Researcher: A histidine on a helix of our target, 2,3-diphosphoglycerate-dependent phosphoglycerate mutase, lies against a nonpolar patch of a 71-residue helical minibinder.

The target is: MILDLLRHGEPQGGRLYRGNQDDALTEKGWQQMLDSTQNKTWDFIATSPLIRCADFAKHLSTTQHIPCQIFDDLEELGFGDWQGRSASEIGQVVVDQFKADPIANRPPNAEYLHDFEVRVLSVFEPIIQNEQQHKSVLIVAHAGVIRIIKSYLSQSTIKNMFTIEVISGSCERFEV

The starting binder is: MLPRLSEAEADEFILDFLAFRRAKFRLRQDYKAREGSLGGEERERHEQRMAVLNAIRRPQLREVRRVMRQR

Computed backbone of the complex, before any changes:
């Protein structure tokens, strides 16, 4: 099965830790996602419920006549008290410590990283088991979700998940 | 069904579930990568290996979600 992982493009409001803060795409963010999906098609689209993902996924579904399903468990990592704040507002040293060891340095009131892993895999594992026999699947989600999926596919520890680069609006292809 | 777990017990419970999921995935990927055809004998051997792995009592996703909600 061909698997494409698409990260949402630039959201309105700048670089923030969002979690479930439901900001829309900028015009640039929308164009980033159009550019990355140009001349591609899929048999099925799975999307995060957040509009920076879901609005684009629905656009592809409508324009290309592709079945699309929203999965609540593809929502971005909960960042708790960091939500709506930039790295500079939180403190760059604190953010760097979190990225170096996200298990030991969970943000206040944030989702537990392993709980996030469980819910992401609860969606991803059925998709790659592929009982519906899709030839190609697109997942439209967030950097955190894509890092979990890539760590799982490579069998690497999620302690290092922030070393996995996920560019805004990027579309990366795997064979699974 | 489960009594309320300590934070350390909840962590261990969730980590065991995740380790089990990764082990099953690795076994399936190793089979797929090394097997050029899905011949009956090789398929049966793979199914026996999966059956051995599944015979070890592991928490179910439903139980894990319950632990997650309680912490």

How do they meet?

Modeller: The binder's first helix covers that histidine, H114, along with target V118 and Y152. Its second helix runs past target D115 and S122. All structures and binding effects here are computed rather than measured, and may be mistaken.

Researcher: Do R21H and R22L make this a weaker binder?

Modeller: Yes, it is predicted to be weaker. Both sit in the first helix. H21 keeps a hydrogen bond to target E125 in place of a salt bridge. L22 still touches target Y152 but loses the salt bridge to E117 and the hydrogen bond to the S156 backbone. Leaving both glutamates without charged partners probably hurts.

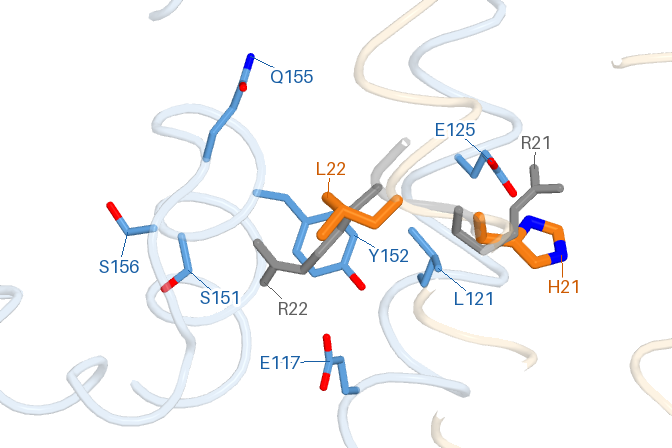
R21H and R22L near target E117, E125 and Y152, with old side chains gray, new ones orange and target residues blue. Throughout, dashed lines are the polar contacts of just the one model drawn; only those that persist from model to model count as bonds in the text.

Researcher: Is the L18A, R22Q mutant stronger than the starting design?

Modeller: No, far weaker in the prediction. Binder L18 normally rests against target H114, E117 and V118. Alanine probably leaves a gap, while glutamine lacks R22's charge. The mutant cannot be placed reliably, so its contacts are unknown.

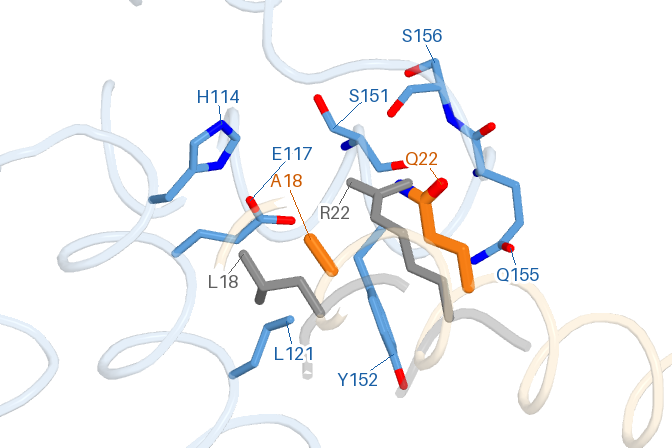
L18A and R22Q laid onto the earlier pose, near target H114, E117 and Y152.

Researcher: Verdict on E7A with R28S?

Modeller: Predicted to be detrimental. These first-helix residues only graze target Y112 and Q129, respectively, and their replacements make no lasting contact. Target Q155 also trades binder F25 for R26. Such small differences don't clearly explain the loss.

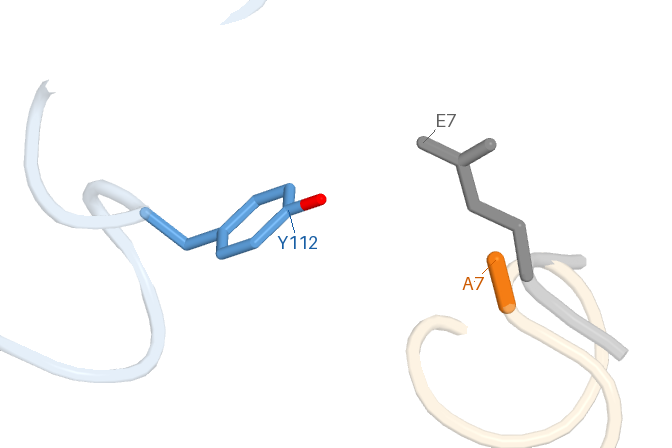
E7A beside target Y112.

Researcher: M50Q: good idea or bad idea for binding?

Modeller: Good idea; predicted affinity rises, and this becomes the current lead. Neither side chain at this second-helix position holds onto the target, so the effect is probably indirect. Elsewhere, binder R26 now meets target Q155, R28 hydrogen-bonds to the target's I128 backbone, and R57 rests on target P126.

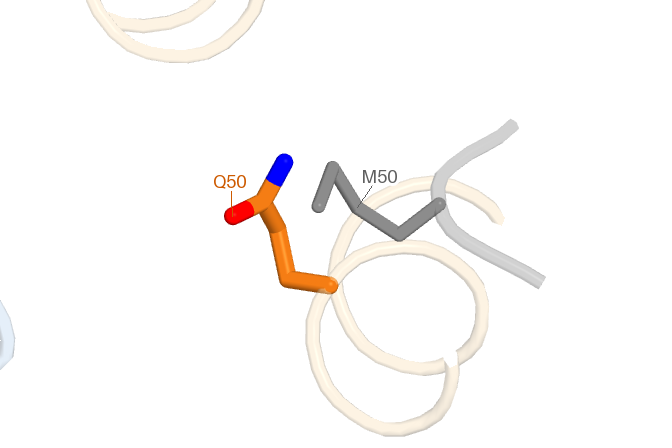
M50Q, with the old binder laid onto the new pose and no target residue close enough to draw.

Researcher: What does I14V do to binding?

Modeller: It weakens modelled binding. Valine still touches target H114 from the first helix, with one carbon fewer. Binder E7 gains a hydrogen bond to target Y112, while R57 leaves target P126. Whether the smaller side chain or those shifts matter is unclear.

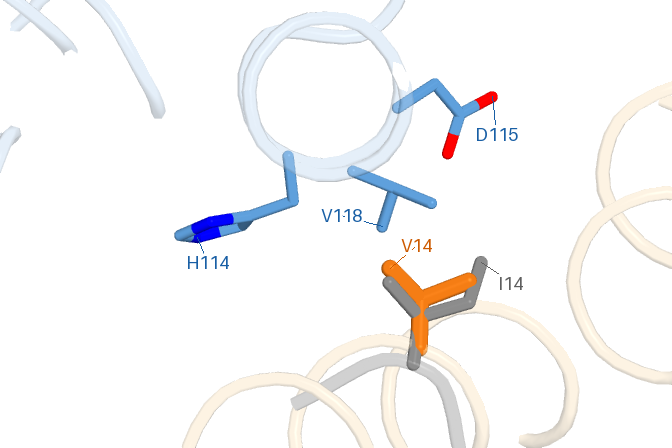
I14V near target H114, D115 and V118.

Researcher: Do L18W and R71I weaken the current lead?

Modeller: Yes, greatly, by prediction, and no dependable bound arrangement emerges. Tryptophan may be too bulky for leucine's place. At the binder's tail, isoleucine cannot reproduce R71's salt bridge to target D115. Either change could be responsible.

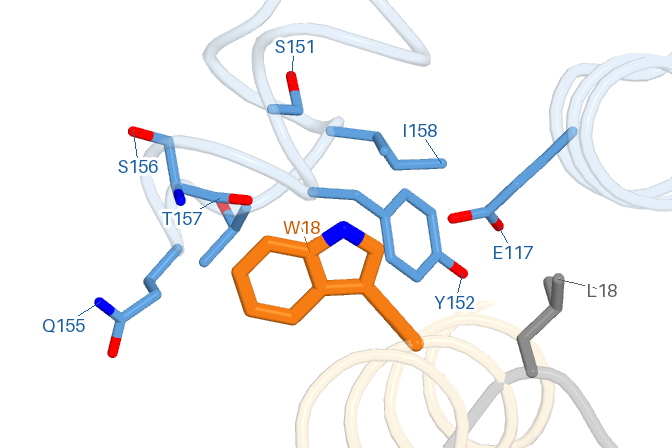
L18W near target E117, Y152 and I158.

Researcher: Is the F25Y mutant stronger than the current lead?

Modeller: No, they are predicted to be equivalent, so F25 stays. Either ring reaches from the first helix to target I128, Y152, L153 and Q155, suggesting room for the hydroxyl. Binder R22 gains a hydrogen bond to the target backbone, while R28 and K32 lose theirs.

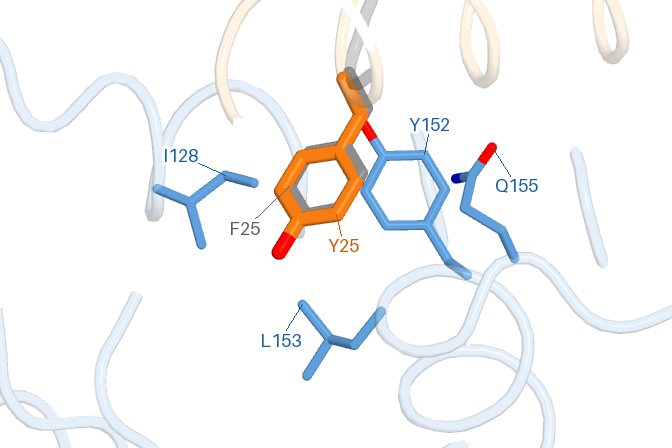
F25Y among target I128, Y152, L153 and Q155.

Researcher: Verdict on R22N with N54Q?

Modeller: Strongly detrimental to computed binding. In the current lead, R22 pairs with target E117, lies along Y152 and Q155, and hydrogen-bonds to S151 and S156. The short, neutral asparagine merely brushes Y152 and Q155. On the second helix, Q54 hydrogen-bonds to target Q129, which N54 already touches. Losing arginine seems the likelier cause, though it isn't isolated.

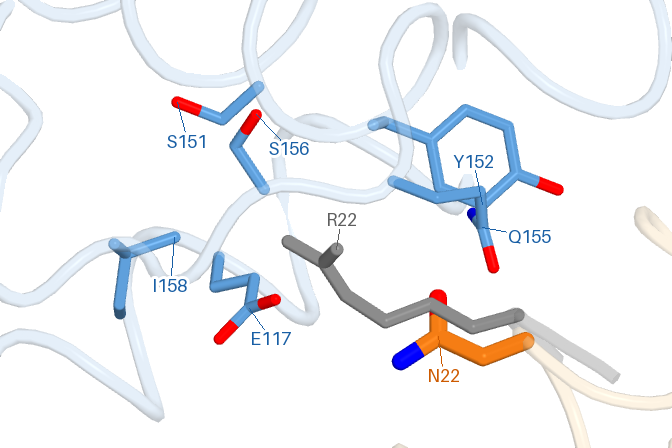
R22N near target E117, Y152 and Q155.

Researcher: Is M68L a good or bad idea?

Modeller: Bad idea; predicted binding drops. Both side chains meet target D115 and V118 from the second helix, so the contacts don't explain it. Flexible, unbranched methionine may simply fit better.

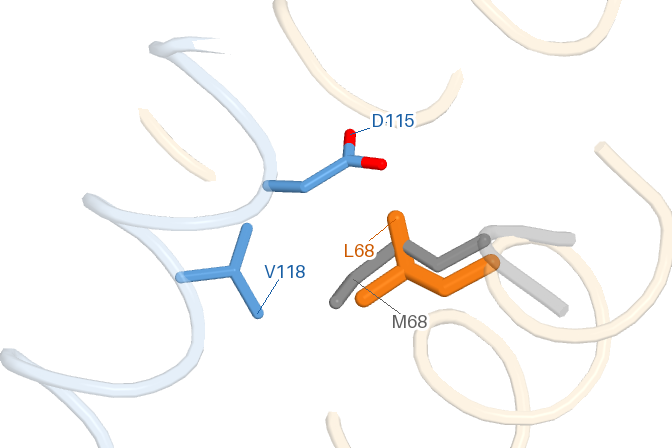
M68L beside target D115 and V118.

Researcher: What do L18V and R22M do to binding?

Modeller: They are expected to weaken it sharply. V18 reaches target E117 but no longer H114 or V118. M22 still lies along target Y152 and Q155, without arginine's salt bridge or hydrogen bonds. Lost reach and lost polar pairing could both contribute.

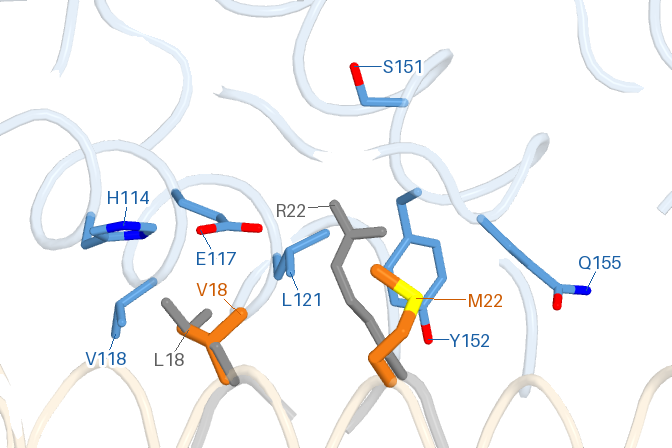
L18V and R22M near target H114, E117, V118 and Y152.

Researcher: Do R21L and R57F make the binder weaker?

Modeller: No, stronger in the prediction, and both join M50Q in the current lead. L21 gives up target E125 to settle against L121 and Y152, its backbone hydrogen-bonding to that tyrosine. Binder K24 takes over the E125 salt bridge. On the second helix, F57 covers target E125 as well as P126. The pair plausibly adds nonpolar burial while the glutamate stays paired, but neither change can be credited alone.

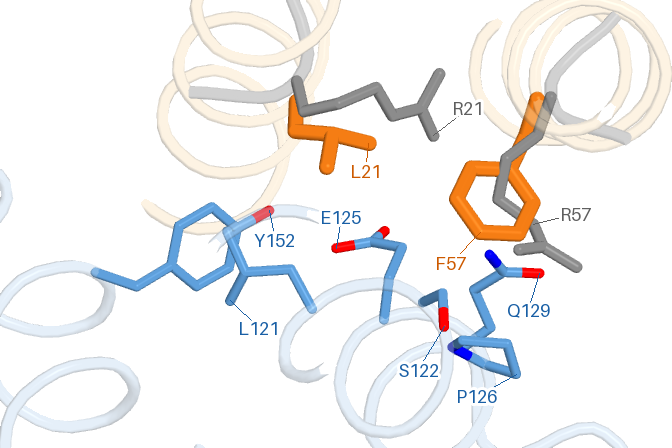
R21L and R57F near target L121, E125, P126 and Y152.

Researcher: Is the I14T, M68D mutant stronger than the current lead?

Modeller: No, it is modelled as far weaker. T14 still touches target H114, but D68 loses methionine's hold on target D115 and V118, perhaps repelled by D115's matching charge. The binder shifts, and new salt bridges from its R28 and K32 to target E131 apparently don't compensate.

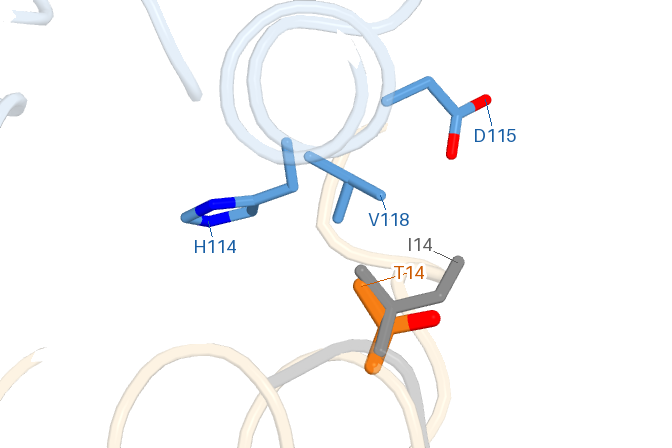
I14T near target H114, D115 and V118.

Researcher: Verdict on E7Q with V52E?

Modeller: Neutral by prediction, so neither is kept. Binder position 7 skims target Y112 either way, and position 52, in the second helix, has no stable target contact before or after.

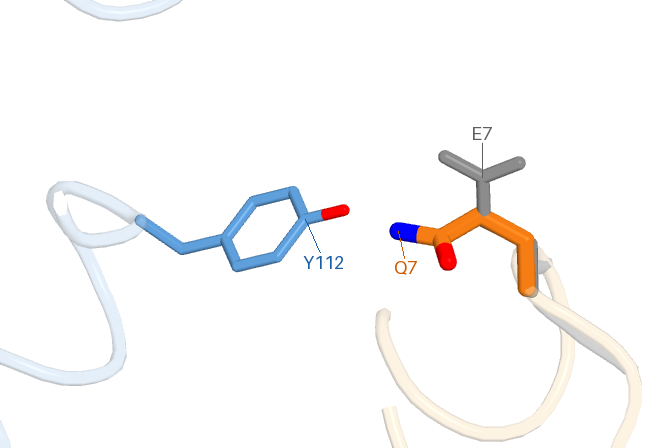
E7Q beside target Y112.

Researcher: A10Q with I14V: good idea or bad?

Modeller: Neither, really; predicted binding holds steady and the current lead stays. First-helix position 10 remains off the target, and V14 keeps its contact with target H114. Valine's earlier cost doesn't appear, which could reflect either A10Q or the different lead.

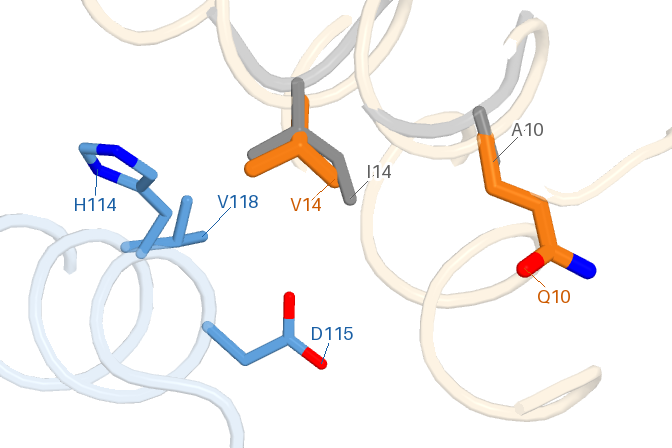
A10Q and I14V, with target H114, D115 and V118.

Researcher: What do K24Q and N54S do to binding?

Modeller: They weaken it in the model. Neutral Q24 gives up the first helix's salt bridge to target E125, and the shorter S54 loses asparagine's hydrogen bond to target Q129. Binder F57 and L61 also lose contact, suggesting these polar links help seat the second helix.

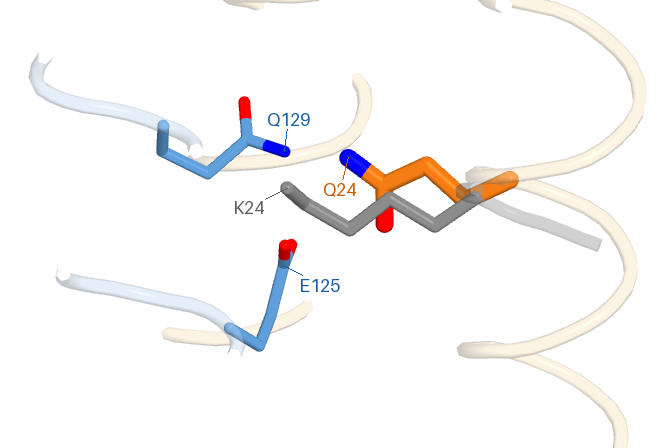
K24Q near target E125 and Q129.

Researcher: Does E7Q alone make the binder weaker?

Modeller: No, predicted binding is unchanged, and E7 stays. Contact with target Y112 remains marginal, so this charge seems unimportant. Binder R28 loses its hydrogen bond to the target's I128 backbone at no evident cost.

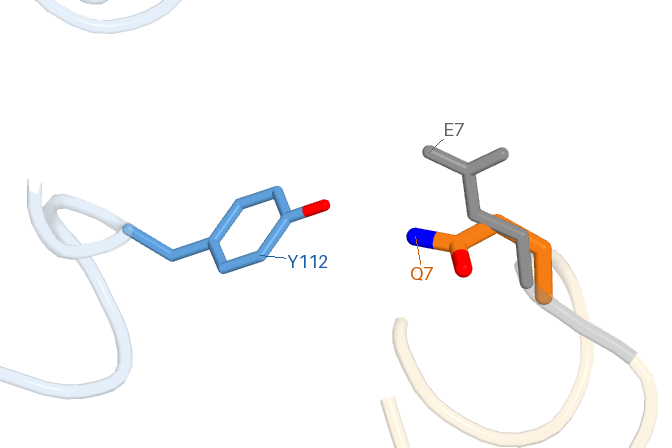
E7Q next to target Y112.

Researcher: Is the L15H mutant stronger than the current lead?

Modeller: No, it is computed to be weaker. Leucine leans on target H114 from the first helix, whereas the more polar histidine finds no lasting partner. Binder F57 and L61 also disengage, despite gains elsewhere. Leucine probably helps hold the binder in position.

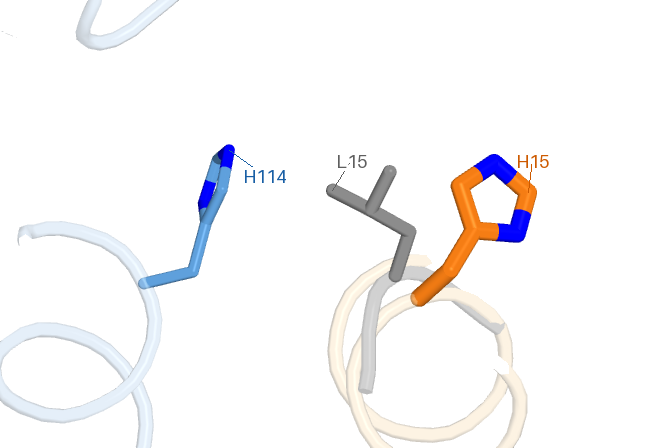
L15H beside target H114.

Researcher: Which design is best overall?

Modeller: The one carrying M50Q, R21L and R57F, which has a confidently modelled interface and is predicted to bind far better than the start.

Its sequence is: MLPRLSEAEADEFILDFLAFLRAKFRLRQDYKAREGSLGGEERERHEQRQAVLNAIFRPQLREVRRVMRQR

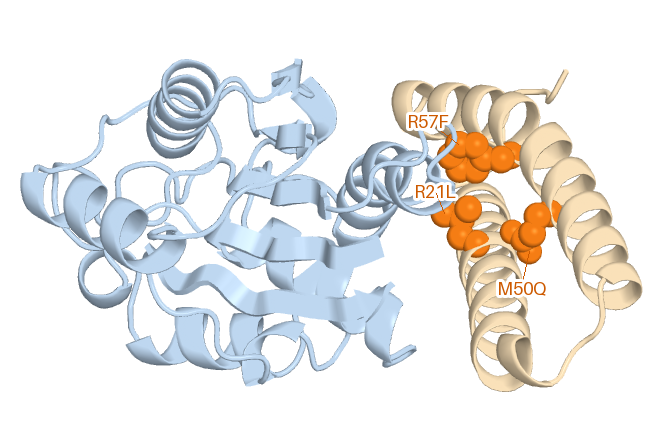
The final complex, with the target pale blue, the binder pale orange and the changed side chains as orange spheres.

Researcher: What does this target want from a binder?

Modeller: The predictions favor nonpolar side chains around target H114 and V118, supplied by binder I14, L15, L18 and M68. They favor a long, positive R22 reaching target E117, and an aromatic ring, phenylalanine or tyrosine, at binder position 25. Around target L121, E125 and Q129, they favor binder L21 and F57 together, with K24 providing charge and N54 a hydrogen bond. Binder Q50 seems to help indirectly.

They disfavor shrinking or enlarging binder L18, replacing R22, putting histidine at 15 or leucine or aspartate at 68, and leaving target E125 without a positive partner. Several of these lessons rest on paired changes, so the share belonging to each position remains an inference.